User: The target is a DUF2203 domain-containing protein from Actinomycetes.

Target sequence: MGLFTLPEARHELDRLRPVLAEIVALRADAAELSAALATGESTGLGGLPEFKAAQARLDDLMSTVQATGAELKGFAPLLVDFPSELDGVPVLLCWLEGDTGLDWYHRADLGFAGRRRLP

Starting nanobody, numbered sequentially along the chain: QVKLEESGGGSVQTGGSLRLTCAASGRTSSLALMGWFRQAPGKEREFVSGISWKDGSTGYADSVKGRFTISRDNAKNTVDLQMNSLKPEDTAIYYCAALRYGFGVVIEESFHYWGQGTQVTVSS

Predicted complex (target, then binder):
Amino acid sequence: MGLFTLPEARHELDRLRPVLAEIVALRADAAELSAALATGESTGLGGLPEFKAAQARLDDLMSTVQATGAELKGFAPLLVDFPSELDGVPVLLCWLEGDTGLDWYHRADLGFAGRRRLP
Amino acid sequence: QVKLEESGGGSVQTGGSLRLTCAASGRTSSLALMGWFRQAPGKEREFVSGISWKDGSTGYADSVKGRFTISRDNAKNTVDLQMNSLKPEDTAIYYCAALRYGFGVVIEESFHYWGQGTQVTVSS
Repeated sequence: MGLFTLPEARHELDRLRPVLAEIVALRADAAELSAALATGESTGLGGLPEFKAAQARLDDLMSTVQATGAELKGFAPLLVDFPSELDGVPVLLCWLEGDTGLDWYHRADLGFAGRRRLP
Repeated sequence: QVKLEESGGGSVQTGGSLRLTCAASGRTSSLALMGWFRQAPGKEREFVSGISWKDGSTGYADSVKGRFTISRDNAKNTVDLQMNSLKPEDTAIYYCAALRYGFGVVIEESFHYWGQGTQVTVSS
């Protein structure tokens, strides 16, 4: 039996929306901080302590997503897969950063290239 | 949740070769990049080489280009550093390191996991 039904996955995605939004915001902060640290330039976001704090918070937020049973398959852009089964076929219900809802899937054996819209 | 163990260090003469291996265990499917750093006595730790966990693309510090080759074995979850034409200035503790998620420019502080290090000594 798959780990999620479609309603369960949609419910989890809705609960995770603020978590995913914070990941996106912190990802941008961490990218700016690391670029500044690499060149010795300054940024209004701070320096190494702020980078470490963003890194730790990102780790916590990503752990929260994974604790639901969802799989993080991509991080820039975010790609979140929910293991499921449709008509006896193993699938991944997939959310890509920017999707308004959980409306796509692909067969587990085909990967993202097999992505289709849910009926 | 990821453990890194280095092996293959030791002593060689100038011009010799060594092969270092880093074995990763635990939740290795979450790794994005593995690599090697080194620290010589009295110096800051410096990047040596890295390899993308997903696509196998590689990078090297200028001081080792043409002499060192990094490779990954997907079946064994290992990364090797083949070090040829060794010089006394390559003497250092070599550390395996890995990161889970890269966001932008990768710096030493981006790496989440570190091995305990292995000594490489190159004598005249």

Every structure and every effect on binding here is a computational prediction, not a measurement.

The first design swaps binder phenylalanine 103 to isoleucine, valine 105 to alanine and serine 110 to isoleucine, all in the CDR3 loop. Phe103 rests against target Arg27, Leu58, Met62 and Phe75. Val105 touches target Ala35 and has a backbone hydrogen bond to Ser34; Ser110 has one to target Gln55. Help, hindrance or neither?

Reply: A large predicted hindrance. No reliable pose emerges, and no single swap can be blamed. The starting nanobody remains the template, the best design so far.

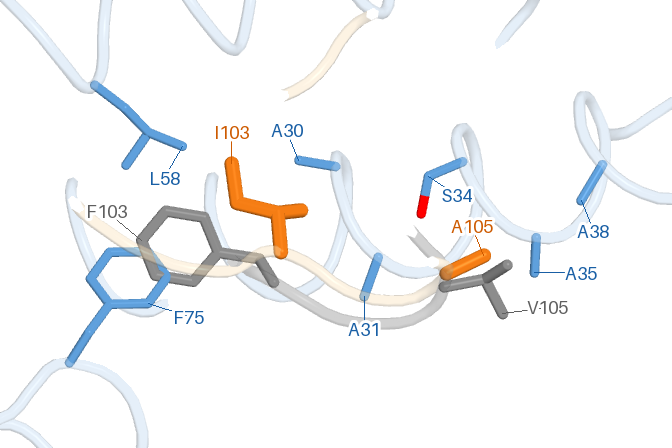
Phenylalanine 103 to isoleucine and valine 105 to alanine near target Ser34, Leu58 and Phe75, with old side chains gray, new ones orange and target residues blue. Here and below, any dashes link polar atoms that lie close in one sampled model; some don't hold up in repeat predictions, and the text doesn't count them.

User: Next come tyrosine 101 to proline, isoleucine 107 to leucine and glutamate 109 to valine, also in CDR3. Tyr101 touches target Met62 and Phe75; Ile107 meets target Ser34, Leu37, Ala38 and Phe51. Glu109 lies against target Leu48, Phe51 and Lys52, with a backbone hydrogen bond to Gln55. True or false: this binds less tightly than the template.

Reply: True, far less tightly in the prediction. Its placement is uncertain, though proline may distort the loop.

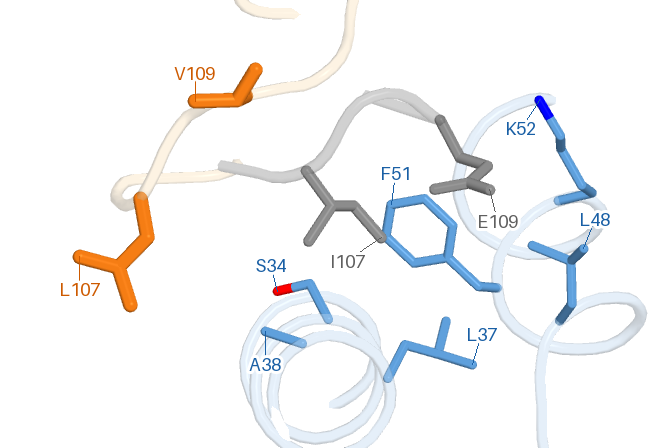
Glutamate 109 to valine and isoleucine 107 to leucine, overlaid on the template's pose near target Leu37, Leu48 and Phe51.

User: In CDR3, His112 only grazes target Gln55 and Asp59. Does histidine 112 to aspartate make the binder stick better?

Reply: No, predicted binding worsens. Asp112 forms a salt bridge with target Lys52, but binder Ile107 and Glu109 lose contact with target Phe51, and Glu109 loses its backbone bond to Gln55. The new charge pair apparently fails to repay those losses.

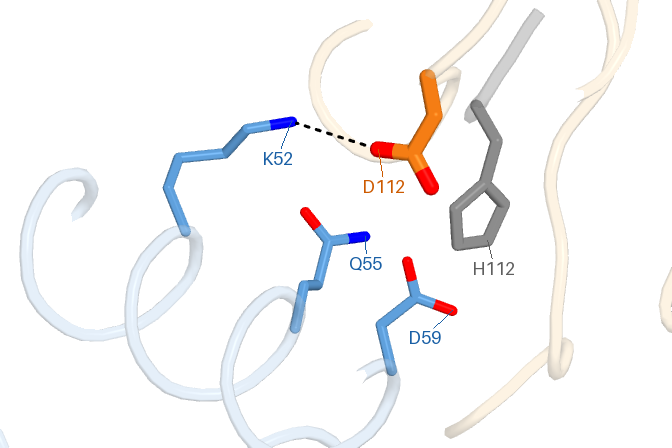
Histidine 112 to aspartate, with target Lys52, Gln55 and Asp59.

User: Take serine 52 to glycine, serine 110 to aspartate and histidine 112 to aspartate. Binder Ser52, in CDR2, has no steady target contact, while the other two meet target Gln55. What is your verdict?

Reply: A large hindrance, as computed, with no dependable pose. The drop exceeds that of Asp112 alone, so the added swaps probably contribute.

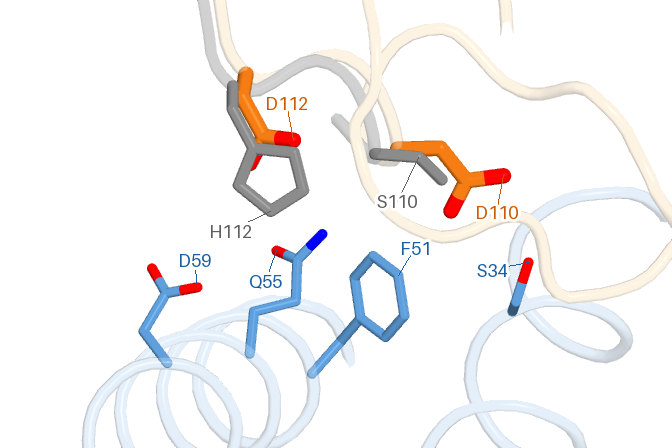
Serine 110 to aspartate and histidine 112 to aspartate, near target Phe51, Gln55 and Asp59.

User: Consider tyrosine 101 to lysine, phenylalanine 103 to histidine and valine 105 to leucine. Both original rings touch target Met62 and Phe75, and Val105 touches target Ala35. True or false: binding weakens.

Reply: True, it is predicted to weaken sharply. The new contacts are unresolved, but more polar side chains may suit that greasy patch poorly.

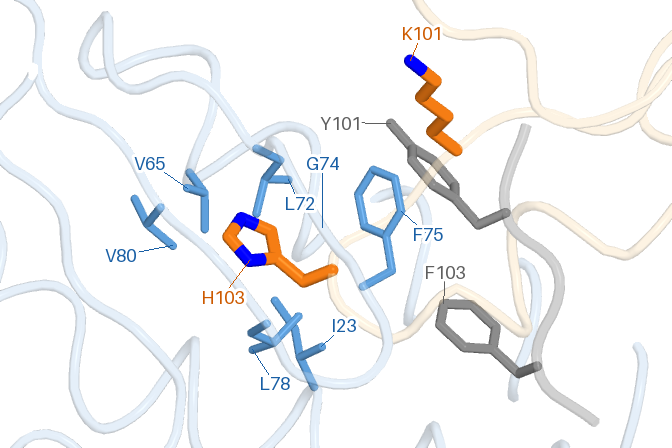
Phenylalanine 103 to histidine and tyrosine 101 to lysine, overlaid on the template's pose near target Val65, Leu72 and Phe75.

User: Do phenylalanine 103 to isoleucine, valine 105 to serine and glutamate 109 to aspartate improve binding? The originals touch target residues including Leu58, Ala35 and Phe51, respectively.

Reply: No, modelled binding is much worse, and the binder has no clear placement. Each swap trims nonpolar surface, which could loosen the packing.

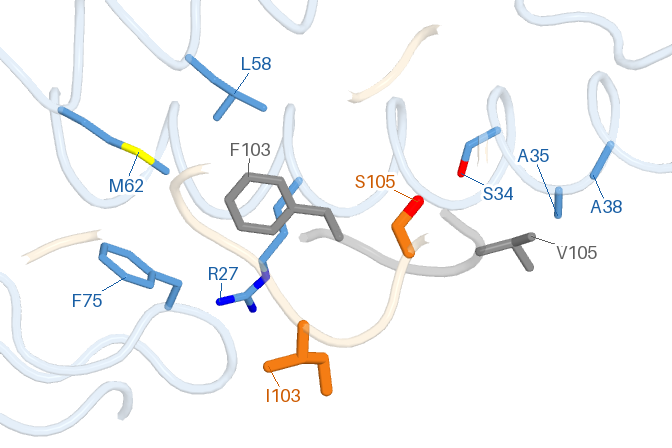
Phenylalanine 103 to isoleucine and valine 105 to serine, overlaid on the template's pose near target Ser34, Leu58 and Phe75.

User: How about tyrosine 101 to isoleucine, phenylalanine 103 to isoleucine and isoleucine 107 to leucine? The rings cover target Met62 and Phe75, and Ile107 meets target Leu37 and Phe51. Help, hindrance or neither?

Reply: A predicted hindrance. There is no trustworthy pose, but all three replacements are hydrophobic, suggesting that shape matters as well as greasiness.

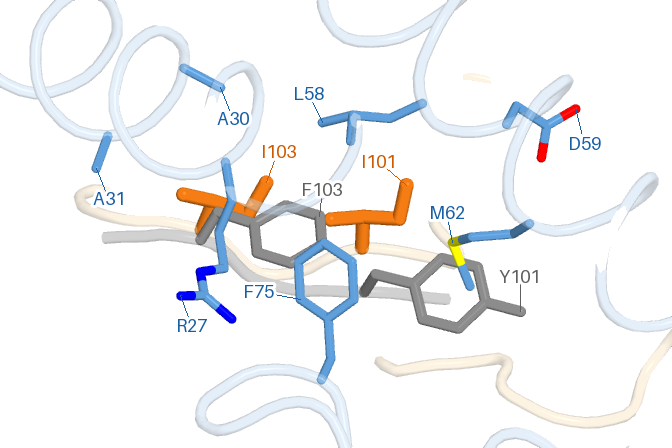
Phenylalanine 103 to isoleucine and tyrosine 101 to isoleucine, beside target Leu58, Met62 and Phe75.

User: From those same contacts, another design swaps tyrosine 101 to leucine, phenylalanine 103 to aspartate and isoleucine 107 to leucine. True or false: it binds less tightly.

Reply: True, by a wide computed margin. Its pose is unsettled, though burying aspartate against target Leu58 and Phe75 would probably be costly.

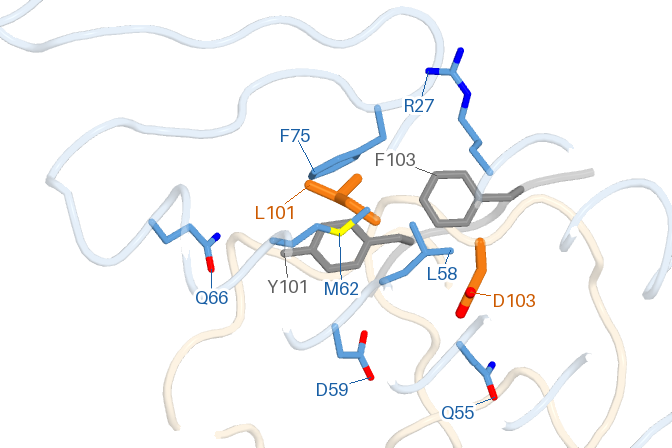
Phenylalanine 103 to aspartate and tyrosine 101 to leucine, overlaid on the template's pose near target Arg27, Met62 and Phe75.

User: Tyr101 leans on target Met62 and Phe75, Ser110 bonds to target Gln55, and His112 brushes it. Does the binder stick better with tyrosine 101 to leucine, serine 110 to leucine and histidine 112 to phenylalanine?

Reply: No, it is expected to bind far worse. Without a credible pose, contacts cannot explain the drop.

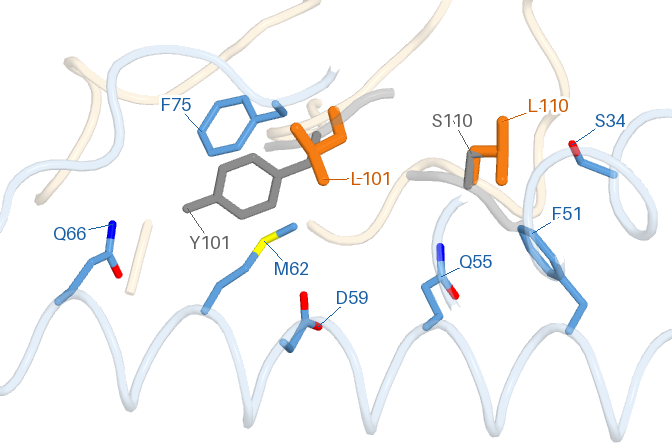
Tyrosine 101 to leucine and serine 110 to leucine, overlaid on the template's pose near target Gln55, Met62 and Phe75.

User: What is your verdict on tyrosine 101 to phenylalanine, glycine 104 to tyrosine and isoleucine 107 to tyrosine? In CDR3, Gly104 skims target Ala31 and Ser34, while Tyr101 and Ile107 meet target Phe75 and Phe51, respectively.

Reply: A major hindrance in the prediction. The binder cannot be placed reliably; two added rings may crowd the target's helices.

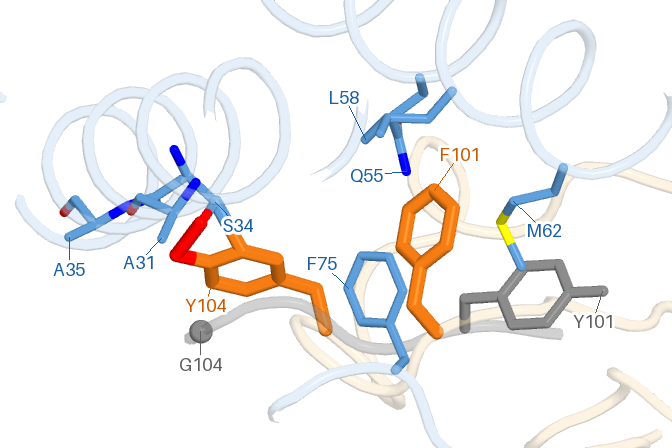
Tyrosine 101 to phenylalanine and glycine 104 to tyrosine, near target Ala31, Ser34 and Phe75.

User: Serine 110 to tyrosine comes alone, at the backbone bond to target Gln55. True or false: it weakens binding.

Reply: True, predicted binding falls steeply, leaving no convincing pose. This swap alone is enough, perhaps because the position cannot accommodate a bulky ring.

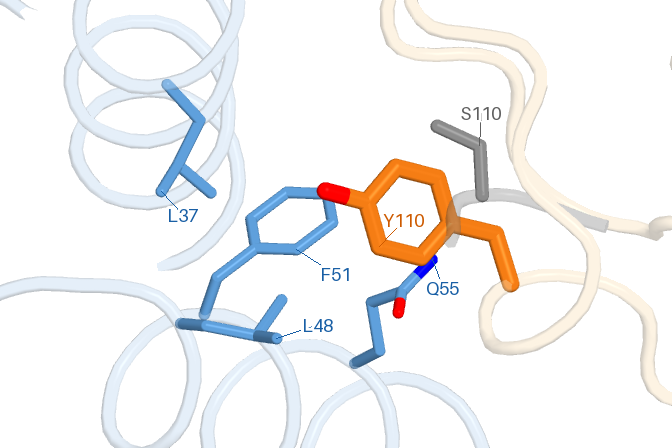
Serine 110 to tyrosine, with target Leu37, Leu48, Phe51 and Gln55.

User: Do tyrosine 101 to aspartate, valine 105 to proline and serine 110 to asparagine tighten binding? Tyr101 touches target Met62 and Phe75; the others have backbone bonds to target Ser34 and Gln55.

Reply: No, computed binding is far weaker, and the arrangement is uncertain. Charge beside the hydrophobic patch or proline's constrained backbone could contribute.

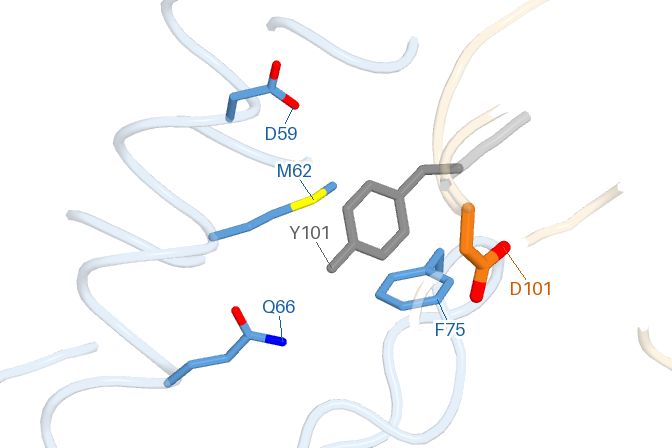
Tyrosine 101 to aspartate, overlaid on the template's pose near target Asp59, Met62 and Phe75.

User: And serine 110 to glycine, again at the backbone bond to target Gln55: help, hindrance or neither?

Reply: A predicted help, and this design becomes the template. Gly110 keeps that bond, which needs no side chain, although binder Glu109 loses its own to Gln55. The contacts do not explain the gain. Given tyrosine's result, small size or backbone flexibility may let the loop settle better.

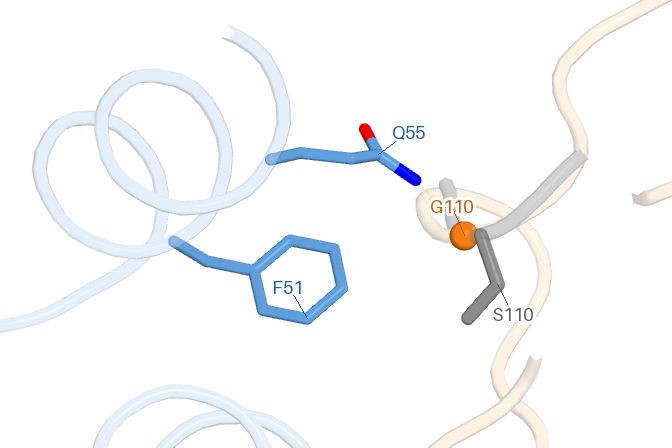
Serine 110 to glycine, beside target Phe51 and Gln55.

User: In this template, CDR3's Arg100 forms a salt bridge with target Asp59, and Gly110 bonds to target Gln55. Phe103 touches target Arg27, Ala30, Ala31, Phe51, Leu58 and Phe75. True or false: arginine 100 to tyrosine, phenylalanine 103 to leucine and glycine 110 to arginine together weaken binding.

Reply: True, the predicted loss is large. No pose is secure, but removing the charge at 100, losing the ring at 103 and adding bulk at 110 are all plausible causes.

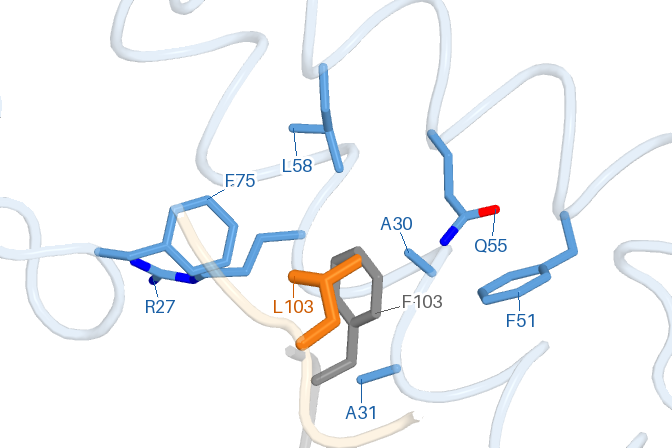
Phenylalanine 103 to leucine, among target Arg27, Phe51, Leu58 and Phe75.

User: Does the binder stick better with serine 57 to glycine, arginine 100 to lysine and glycine 102 to phenylalanine? CDR2's Ser57 has no lasting target contact, Arg100 pairs with target Asp59, and CDR3's Gly102 grazes target Phe75.

Reply: Yes, predicted binding improves, and all three swaps join the template. Lys100 keeps the salt bridge, Phe102 still only brushes target Phe75, and Gly57 makes no steady contact. Binder Val105 now rests against target Ser34 but loses its backbone bond there and its Ala35 contact. Binder Tyr101 loses a hydrogen bond to the backbone of target Gln55. These changes do not explain the gain, and no swap can take individual credit.

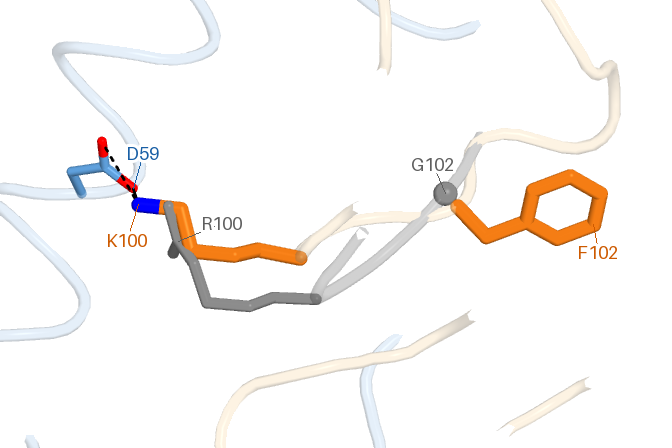
Arginine 100 to lysine and glycine 102 to phenylalanine, with target Asp59.

User: What is your verdict on phenylalanine 103 to isoleucine alone? The ring still touches target Arg27, Ala30, Ala31, Phe51, Leu58 and Phe75.

Reply: A large predicted hindrance, so the template stays. Ile103 keeps target Ala30, Ala31 and Phe75 and adds a backbone bond to Ser34, but loses Arg27, Phe51 and Leu58. Binder Val105 returns to its earlier contacts, Gly110 gains a backbone bond to target Gln55, and Glu109 loses target Phe51. Extra hydrogen bonds apparently cannot replace the ring's broad reach.

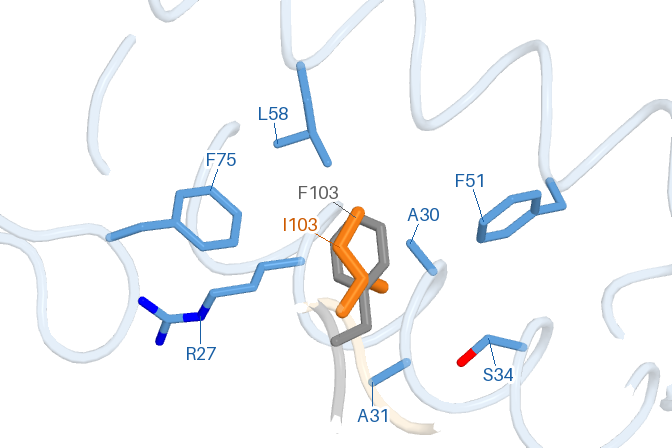
Phenylalanine 103 to isoleucine, among target Arg27, Ser34, Phe51, Leu58 and Phe75.

User: Which design is best overall?

Reply: The one carrying serine 57 to glycine, arginine 100 to lysine, glycine 102 to phenylalanine and serine 110 to glycine. It is predicted to bind far better than the start, with a confidently modelled interface.

Its sequence: QVKLEESGGGSVQTGGSLRLTCAASGRTSSLALMGWFRQAPGKEREFVSGISWKDGGTGYADSVKGRFTISRDNAKNTVDLQMNSLKPEDTAIYYCAALKYFFGVVIEEGFHYWGQGTQVTVSS

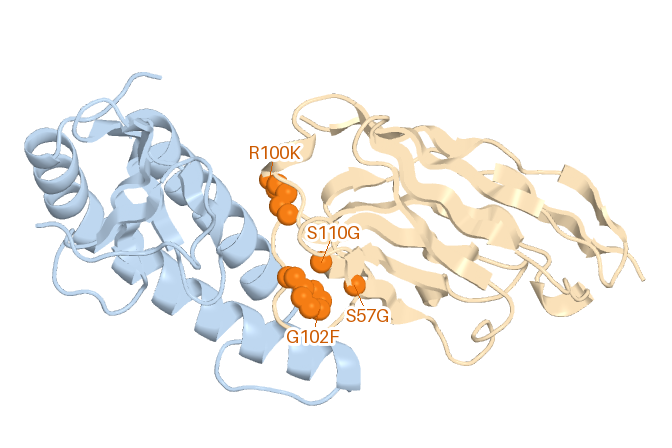
The whole final complex, with the target pale blue, the binder pale orange and side chains that differ from the start as orange spheres.

User: What does this target want from a binder?

Reply: The predictions favor a CDR3 that lays hydrophobic side chains across the target's helices and its loop residue Phe75. The clearest preference is for phenylalanine at binder position 103, reaching target Arg27, Phe51, Leu58 and Phe75.

Binder Tyr101 covers target Leu58, Met62 and Phe75 and hydrogen bonds to Asp59, which also pairs with a positive side chain at binder position 100. Val105 and Ile107 supply branched nonpolar groups, both against target Ser34, with Ile107 extending to Leu37, Ala38 and Phe51. Binder Glu109 lies along target Leu48 and Phe51, with a backbone bond to Lys52. None of these positions is swapped alone, so their requirements are less certain.

At binder position 110, the predictions favor glycine. They argue against bulk there, against trading the ring at 103 for a smaller side chain, and against gaining a salt bridge at 112 at the expense of packing on target Phe51.